Fitting a minibinder to a mixed surface on dimethyladenosine transferase

The chemical problem at this site was to cover exposed hydrophobic side chains while satisfying the polar groups among them. The target, a dimethyladenosine transferase from Micrococcales (possibly just one domain of it), presented a helix rich in leucine, isoleucine and tryptophan beside strands bearing tyrosine, histidine and arginine. Structures and outcomes alike were computed, with each edit judged by a predicted interface score rather than by experiment.

Target sequence: MTSPTPAPAGPTCVARQIVVDAAPTEVFALLANPHRHHEVDGSGTVKQDVIGPRRLAEGDRFRVSMRMLGIPYAITSTVTRLEDDRAIEWRHPGGHRWRWEFEPTGDGRTRVTETFDHTDSPSWLMRLIKAPERNAEGIEKSLARLQRLFADR

Starting binder, 87 residues: EEIEIYAATIPSEDDRLKVFVARVRDPDTGKPTVIVILGDSGLLFNADTGTVMDLQGNIVEVSPEIREKLAERAREAAEEVEEELRQ

Predicted starting complex, target first:
Amino acid sequence: MTSPTPAPAGPTCVARQIVVDAAPTEVFALLANPHRHHEVDGSGTVKQDVIGPRRLAEGDRFRVSMRMLGIPYAITSTVTRLEDDRAIEWRHPGGHRWRWEFEPTGDGRTRVTETFDHTDSPSWLMRLIKAPERNAEGIEKSLARLQRLFADR
Amino acid sequence: EEIEIYAATIPSEDDRLKVFVARVRDPDTGKPTVIVILGDSGLLFNADTGTVMDLQGNIVEVSPEIREKLAERAREAAEEVEEELRQ
């Protein structure tokens, strides 16, 4: 078991990576099904109902229902990039994107990179709420959970 | 600096909710914008656009009833900040 580490990223991105004991097709299949995203959710605090396909394609939309301190809310995402076994990216109306990338390590495992890309979001807002810092922490938790998920099988 | 942050605690039926108000000048339009941050809830409300956001920057959807409650709290907070600035 290893800890997530920094990954190369542009100035308006935050990225971390980890090695997962599974082939790219297996890890991609989990992330390509938004109904399974709760399995790697680092927060663990809110049950999410999902409306959307069980296998994403570019242009698809999916909606995740959440609850925080008694307040129900939802997030709707649009898939902007999907490359089988290699990459999935989605965006929500605020313009920022989440990107997952899967690179074979050559020994049957996968290097997984998760990126929060806020290039198209107002920089003053990102600074105000410290979203890059908060999302770096969330990314690290998600990647660690993903690694444990495949290590425990 | 284009960001002015004011902290205000607005009375709430739920004592777990604290309100922080930021008044920010949008660099693209020059127009001031009021952002209301619900403390422990982690939700933000943009009073100009009606947009609700979490502290990770996700745009989120809430019921009309919750949106109206957030808008009311944002109006109250904006009025309190304007009164303090007049002092």

Every edit was made in the binder, and each design was compared with its parent, the best design up to that point.

The first design was I3V/P27Y. Ile3, in the binder's first strand, grazed target Trp124, Arg127 and Leu128, while Pro27, in a loop, rested against Trp124. Predicted binding was essentially unchanged, and the parent stayed. Val3 brushed only Trp124 and Tyr27 found no steady partner, suggesting that the lost contacts were peripheral.

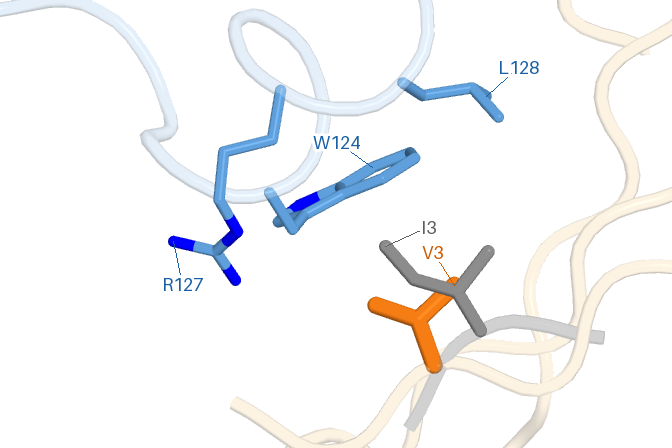
I3V beside target Trp124, Arg127 and Leu128, with the old side chain in gray, the new one in orange and target residues in blue. These views use one predicted model apiece and draw its polar contacts as dashes; a bond that most other predictions lack is treated as absent in the text.

L55W/G57K altered the loop after the binder's fifth strand. Leu55 lay against target Ile129 and Arg134, and the backbone of Gly57 hydrogen-bonded to target His96. The pair was predicted to weaken binding and was dropped. No reliable pose emerged. Both edits added bulk, so crowding was plausible, but either could have been responsible.

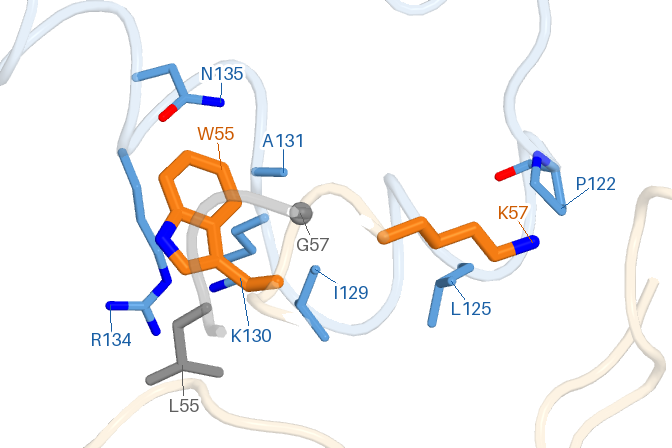
L55W/G57K laid onto the parent's pose, near target Leu125, Ile129, Arg134 and Asn135.

D40A removed a loop carboxylate that just reached target Leu69. The score hardly moved, and the edit was not kept. Ala40 touched Leu69 just as lightly, and binder Arg16 gained a hydrogen bond to that residue's backbone. The acid was apparently dispensable.

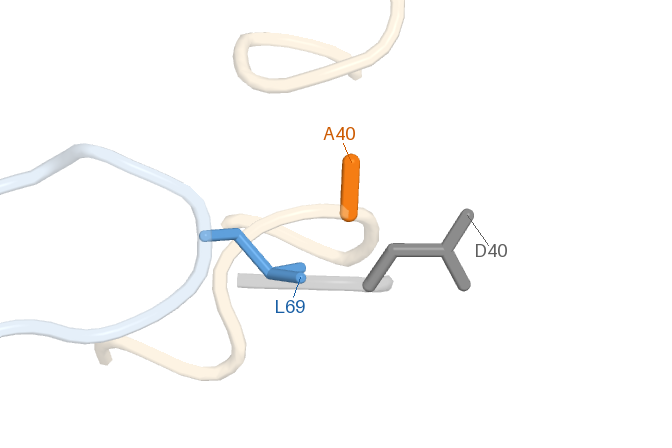
D40A next to target Leu69.

In L43I/V60E, Leu43 of the fourth strand had packed against target Ile71 and Tyr73, and loop residue Val60 against Tyr73 and Ile75. This design was inferior by the score and was discarded. Its placement on the target was uncertain. Burying a carboxylate on a hydrophobic patch is usually costly, although the altered branching at 43 may also have mattered.

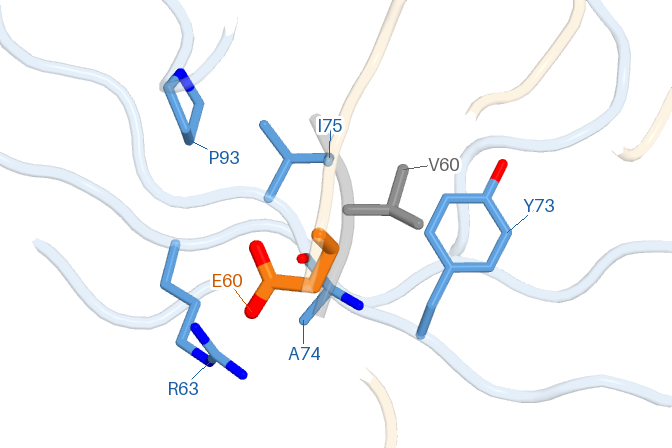
V60E near target Arg63, Tyr73, Ala74 and Ile75.

Next came Q56V/I66K. Loop residue Gln56 contacted target Asn135 and hydrogen-bonded to it through its own backbone, while Ile66, in the binder's helix, covered target Ile71 and Pro72. The result was a predicted loss, so the parent remained. The complex could not be modelled with confidence. Lysine may have been a poor cover for that nonpolar patch, or valine may have strained the loop.

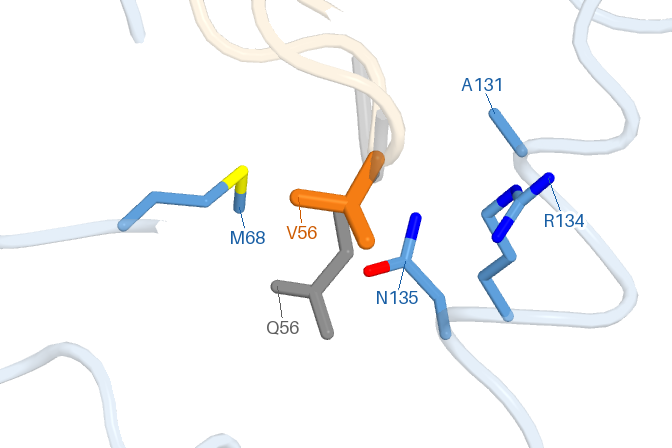
Q56V with target Met68, Ala131, Arg134 and Asn135.

E61K reversed a charge in the same binder loop. Glu61 formed a salt bridge with target Arg63, hydrogen-bonded to Thr76, and lay against Ala74 with a backbone-to-backbone hydrogen bond. The reversal was computed to be unfavorable and was rejected. No dependable pose remained. The likely cause was loss of the carboxylate's pairing with Arg63 and Thr76, perhaps compounded by repulsion between lysine and arginine.

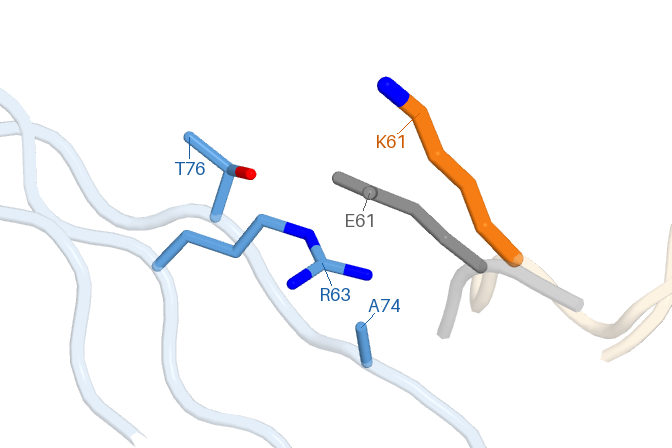
E61K facing target Arg63, Ala74 and Thr76.

M53K replaced a fifth-strand methionine that sat on target Leu125. Binding was predicted to weaken, and methionine stayed. The variant had no well-defined pose. Lysine resembles methionine in length and flexibility, so its charge was the probable difficulty against a leucine.

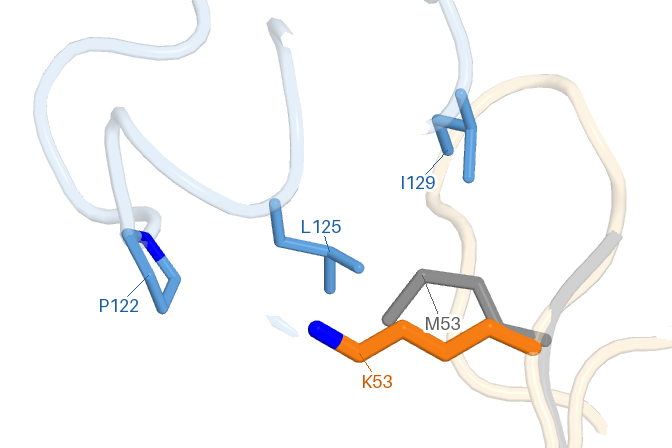
M53K near target Pro122, Leu125 and Ile129.

I35M changed a third-strand residue that packed against target Trp124. It scored about level with the parent and was not adopted. Met35 gave up that packing and only skimmed target Leu125 and Leu128, so the position seemed to allow some variation in nonpolar shape.

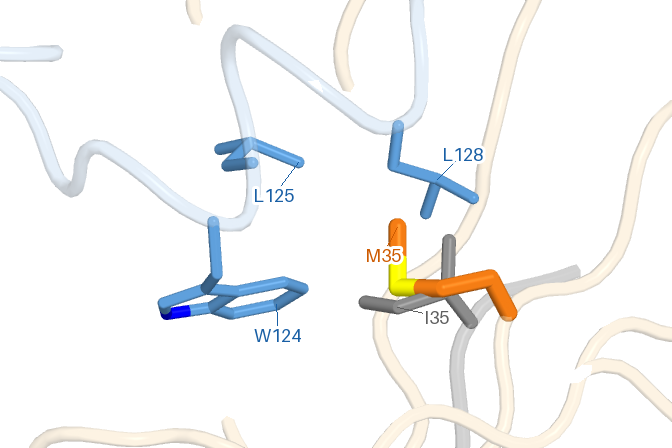
I35M among target Trp124, Leu125 and Leu128.

I37L/M53I combined an edit at third-strand Ile37, which had no steady target contact, with one at Met53, the partner of target Leu125. This was a predicted gain and became the parent. Ile53 still packed on Leu125, and Leu37 remained out of contact. Binder Asn58 gained packing with target His96, while binder Leu43 and Val62 lost theirs with Tyr73. A beta-branched isoleucine may have steadied the strand while keeping the contact nonpolar, but neither edit was tested alone.

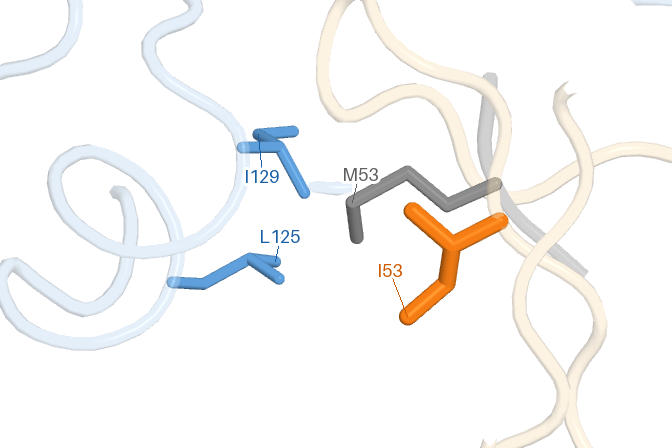
M53I against target Leu125 and Ile129.

I35L/E61S changed both the isoleucine on target Trp124 and the glutamate engaging target Arg63, Ala74 and Thr76. The combination was inferior by the score and was set aside. It yielded no trustworthy pose. Serine cannot form the salt bridge, which fitted the E61K result, though a contribution from Leu35 could not be excluded.

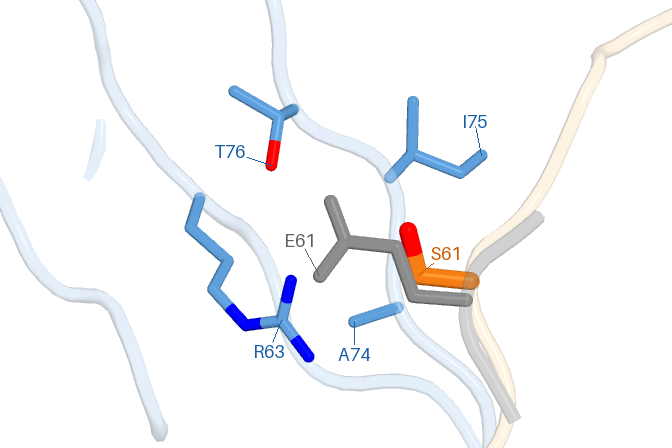
E61S beside target Arg63, Ala74, Ile75 and Thr76.

G57Q/I59F returned to the binder loop. In this parent, Gly57 lightly touched target His96, Met126 and Ile129, and Ile59 packed against Pro93 and Gly94. A large predicted loss followed, and neither edit survived. The binder had no convincing placement. Both designs that replaced Gly57 had now lost ground, hinting at a need for its small size or backbone freedom, but each carried another bulky edit.

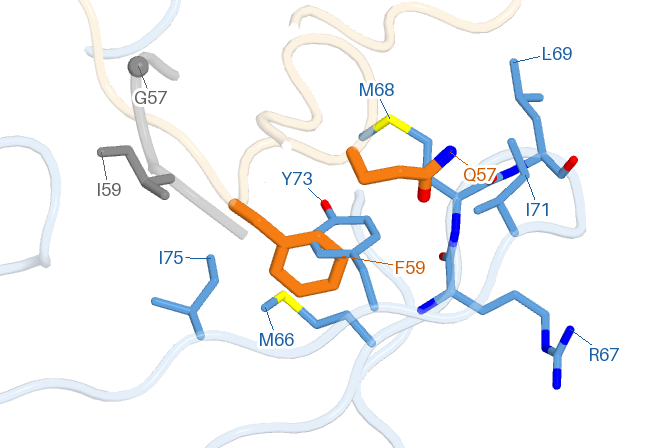
G57Q/I59F laid onto the parent's pose, with target Met66, Arg67, Met68, Leu69, Ile71, Tyr73 and Ile75.

L43Y/L55H put rings in place of the leucine on target Ile71 and the leucine on target Ile129 and Arg134. It was computed to be strongly unfavorable and was abandoned. No pose could be assigned confidently. These rigid, more polar side chains may have fitted poorly where leucine had nestled, although their effects could not be separated.

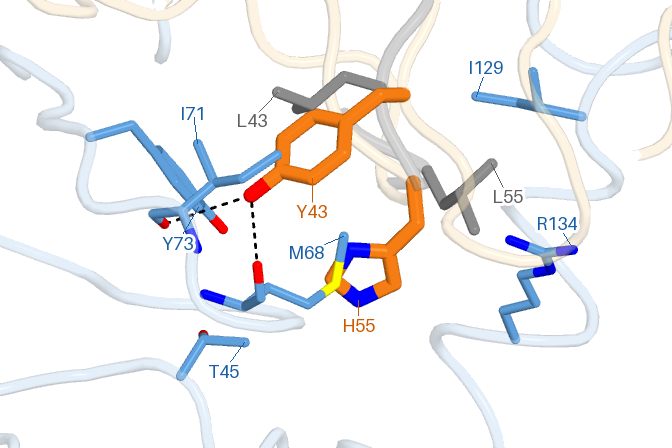
L43Y/L55H with target Met68, Ile71, Tyr73, Ile129 and Arg134.

N58S shortened a loop residue that packed on target Ile75, His92 and His96 and hydrogen-bonded to both histidines. The edit was predicted to strengthen binding and was carried forward. Ser58 kept the hydrogen bonds with less packing. Binder Ile59 gained a backbone-to-backbone hydrogen bond with target Pro93, and binder Leu43 regained Tyr73. The compact hydroxyl probably satisfied the histidines while letting the loop settle closer.

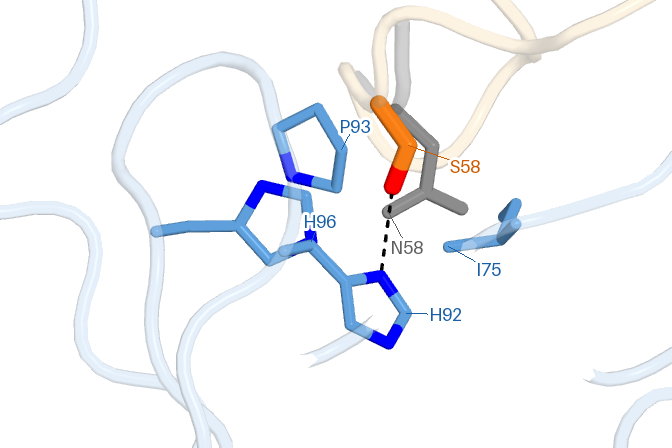
N58S near target Ile75, His92, Pro93 and His96.

D54K swapped the charge of a loop aspartate lying against target Tyr73. Predicted binding fell sharply, so Asp54 was retained. The modelled pose became unreliable. Aspartate may have supported the turn, or lysine may have been too long for the space, but the contacts alone did not explain so large a loss.

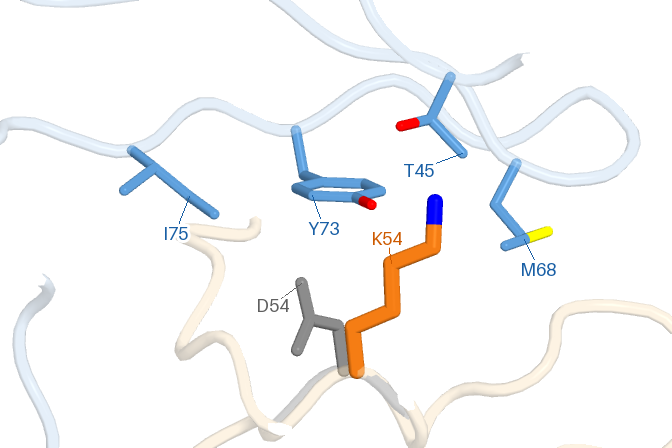
D54K laid onto the parent's pose, near target Thr45, Met68, Tyr73 and Ile75.

A8V enlarged a first-strand residue with no steady target contact. It was superior by the score and became the parent. Val8 also stayed clear of the target, while binder Glu1 gained packing against target Trp124. Valine's preference for strands may have helped position the sheet, an indirect effect that the contacts could not establish.

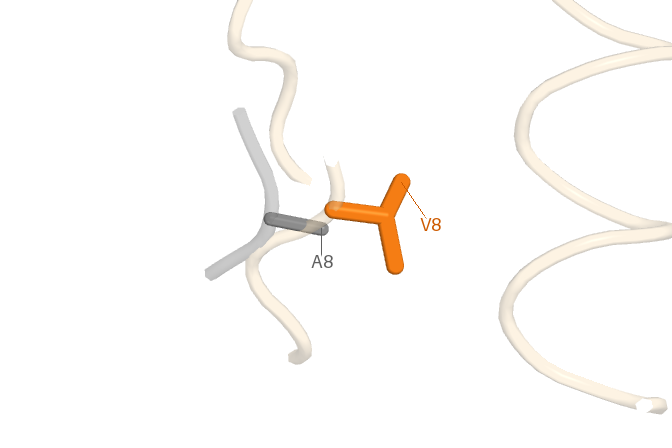
A8V, with no target residue close enough to be drawn.

I35V trimmed a methyl group from a residue that by then packed on both target Trp124 and Leu128. The edit was computed to be favorable and was kept. Val35 retained only the Trp124 contact. Since the longer methionine had brought no benefit in an earlier parent, a compact branched side chain may simply have let this helix sit more comfortably on the sheet.

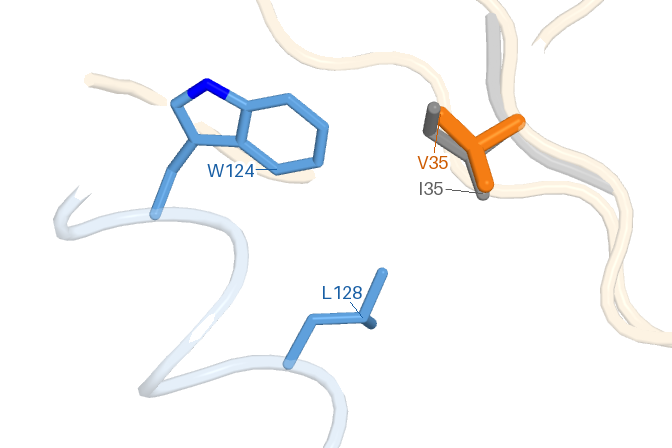
I35V beside target Trp124 and Leu128.

G42T added a side chain to a fourth-strand glycine that grazed target Met68 and Leu69. The outcome was a predicted loss, and glycine stayed. Thr42 did pack against both residues, but binder Asp54 lost its contact with target Tyr73. The added bulk may have improved local contact at the expense of the neighboring fit.

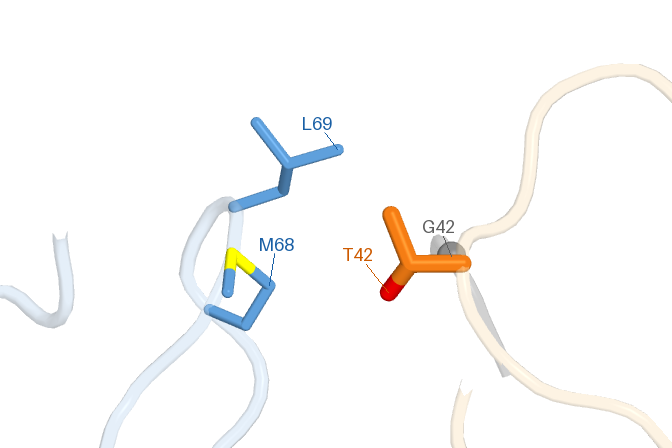
G42T against target Met68 and Leu69.

The best design overall was therefore A8V/I35V/I37L/M53I/N58S. It was far superior to the start by the score, and its interface was predicted with confidence.

Final sequence: EEIEIYAVTIPSEDDRLKVFVARVRDPDTGKPTVVVLLGDSGLLFNADTGTVIDLQGSIVEVSPEIREKLAERAREAAEEVEEELRQ

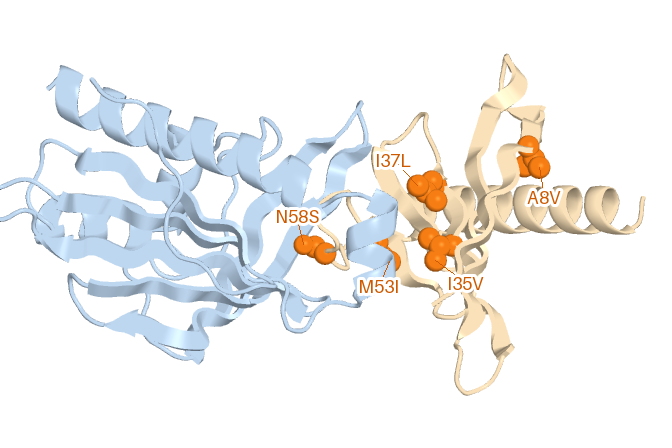
The whole final complex, with the target in pale blue, the binder in pale orange and side chains that differ from the start as orange spheres.

Against the target helix formed around Trp124, Leu125, Leu128 and Ile129, the predictions favored a sheet of modest nonpolar side chains. That meant valine at binder position 35 and a hydrophobic residue such as isoleucine at 53, with Ile5, Ala22, Val24, Leu44 and Leu55 completing the surface. Binder Leu43, Val60, Val62 and Ile66 covered the target's stretch from Ile71 to Ile75. Support for keeping 43, 55, 60 and 66 aliphatic came only from paired edits.

In the binder loop, the predictions favored a small hydrogen-bonding side chain at 58 for target His92 and His96, glutamate at 61 for target Arg63 and Thr76, and the existing aspartate at 54 beside target Tyr73. Away from the interface, they favored valine at binder position 8. They argued against lysine at 53, 54 or 61, threonine at 42 and, less certainly, added bulk at 55, 57 or 59. On this target, predicted binding tended to benefit more from a compact fit with polar partners preserved than from extra side-chain contact.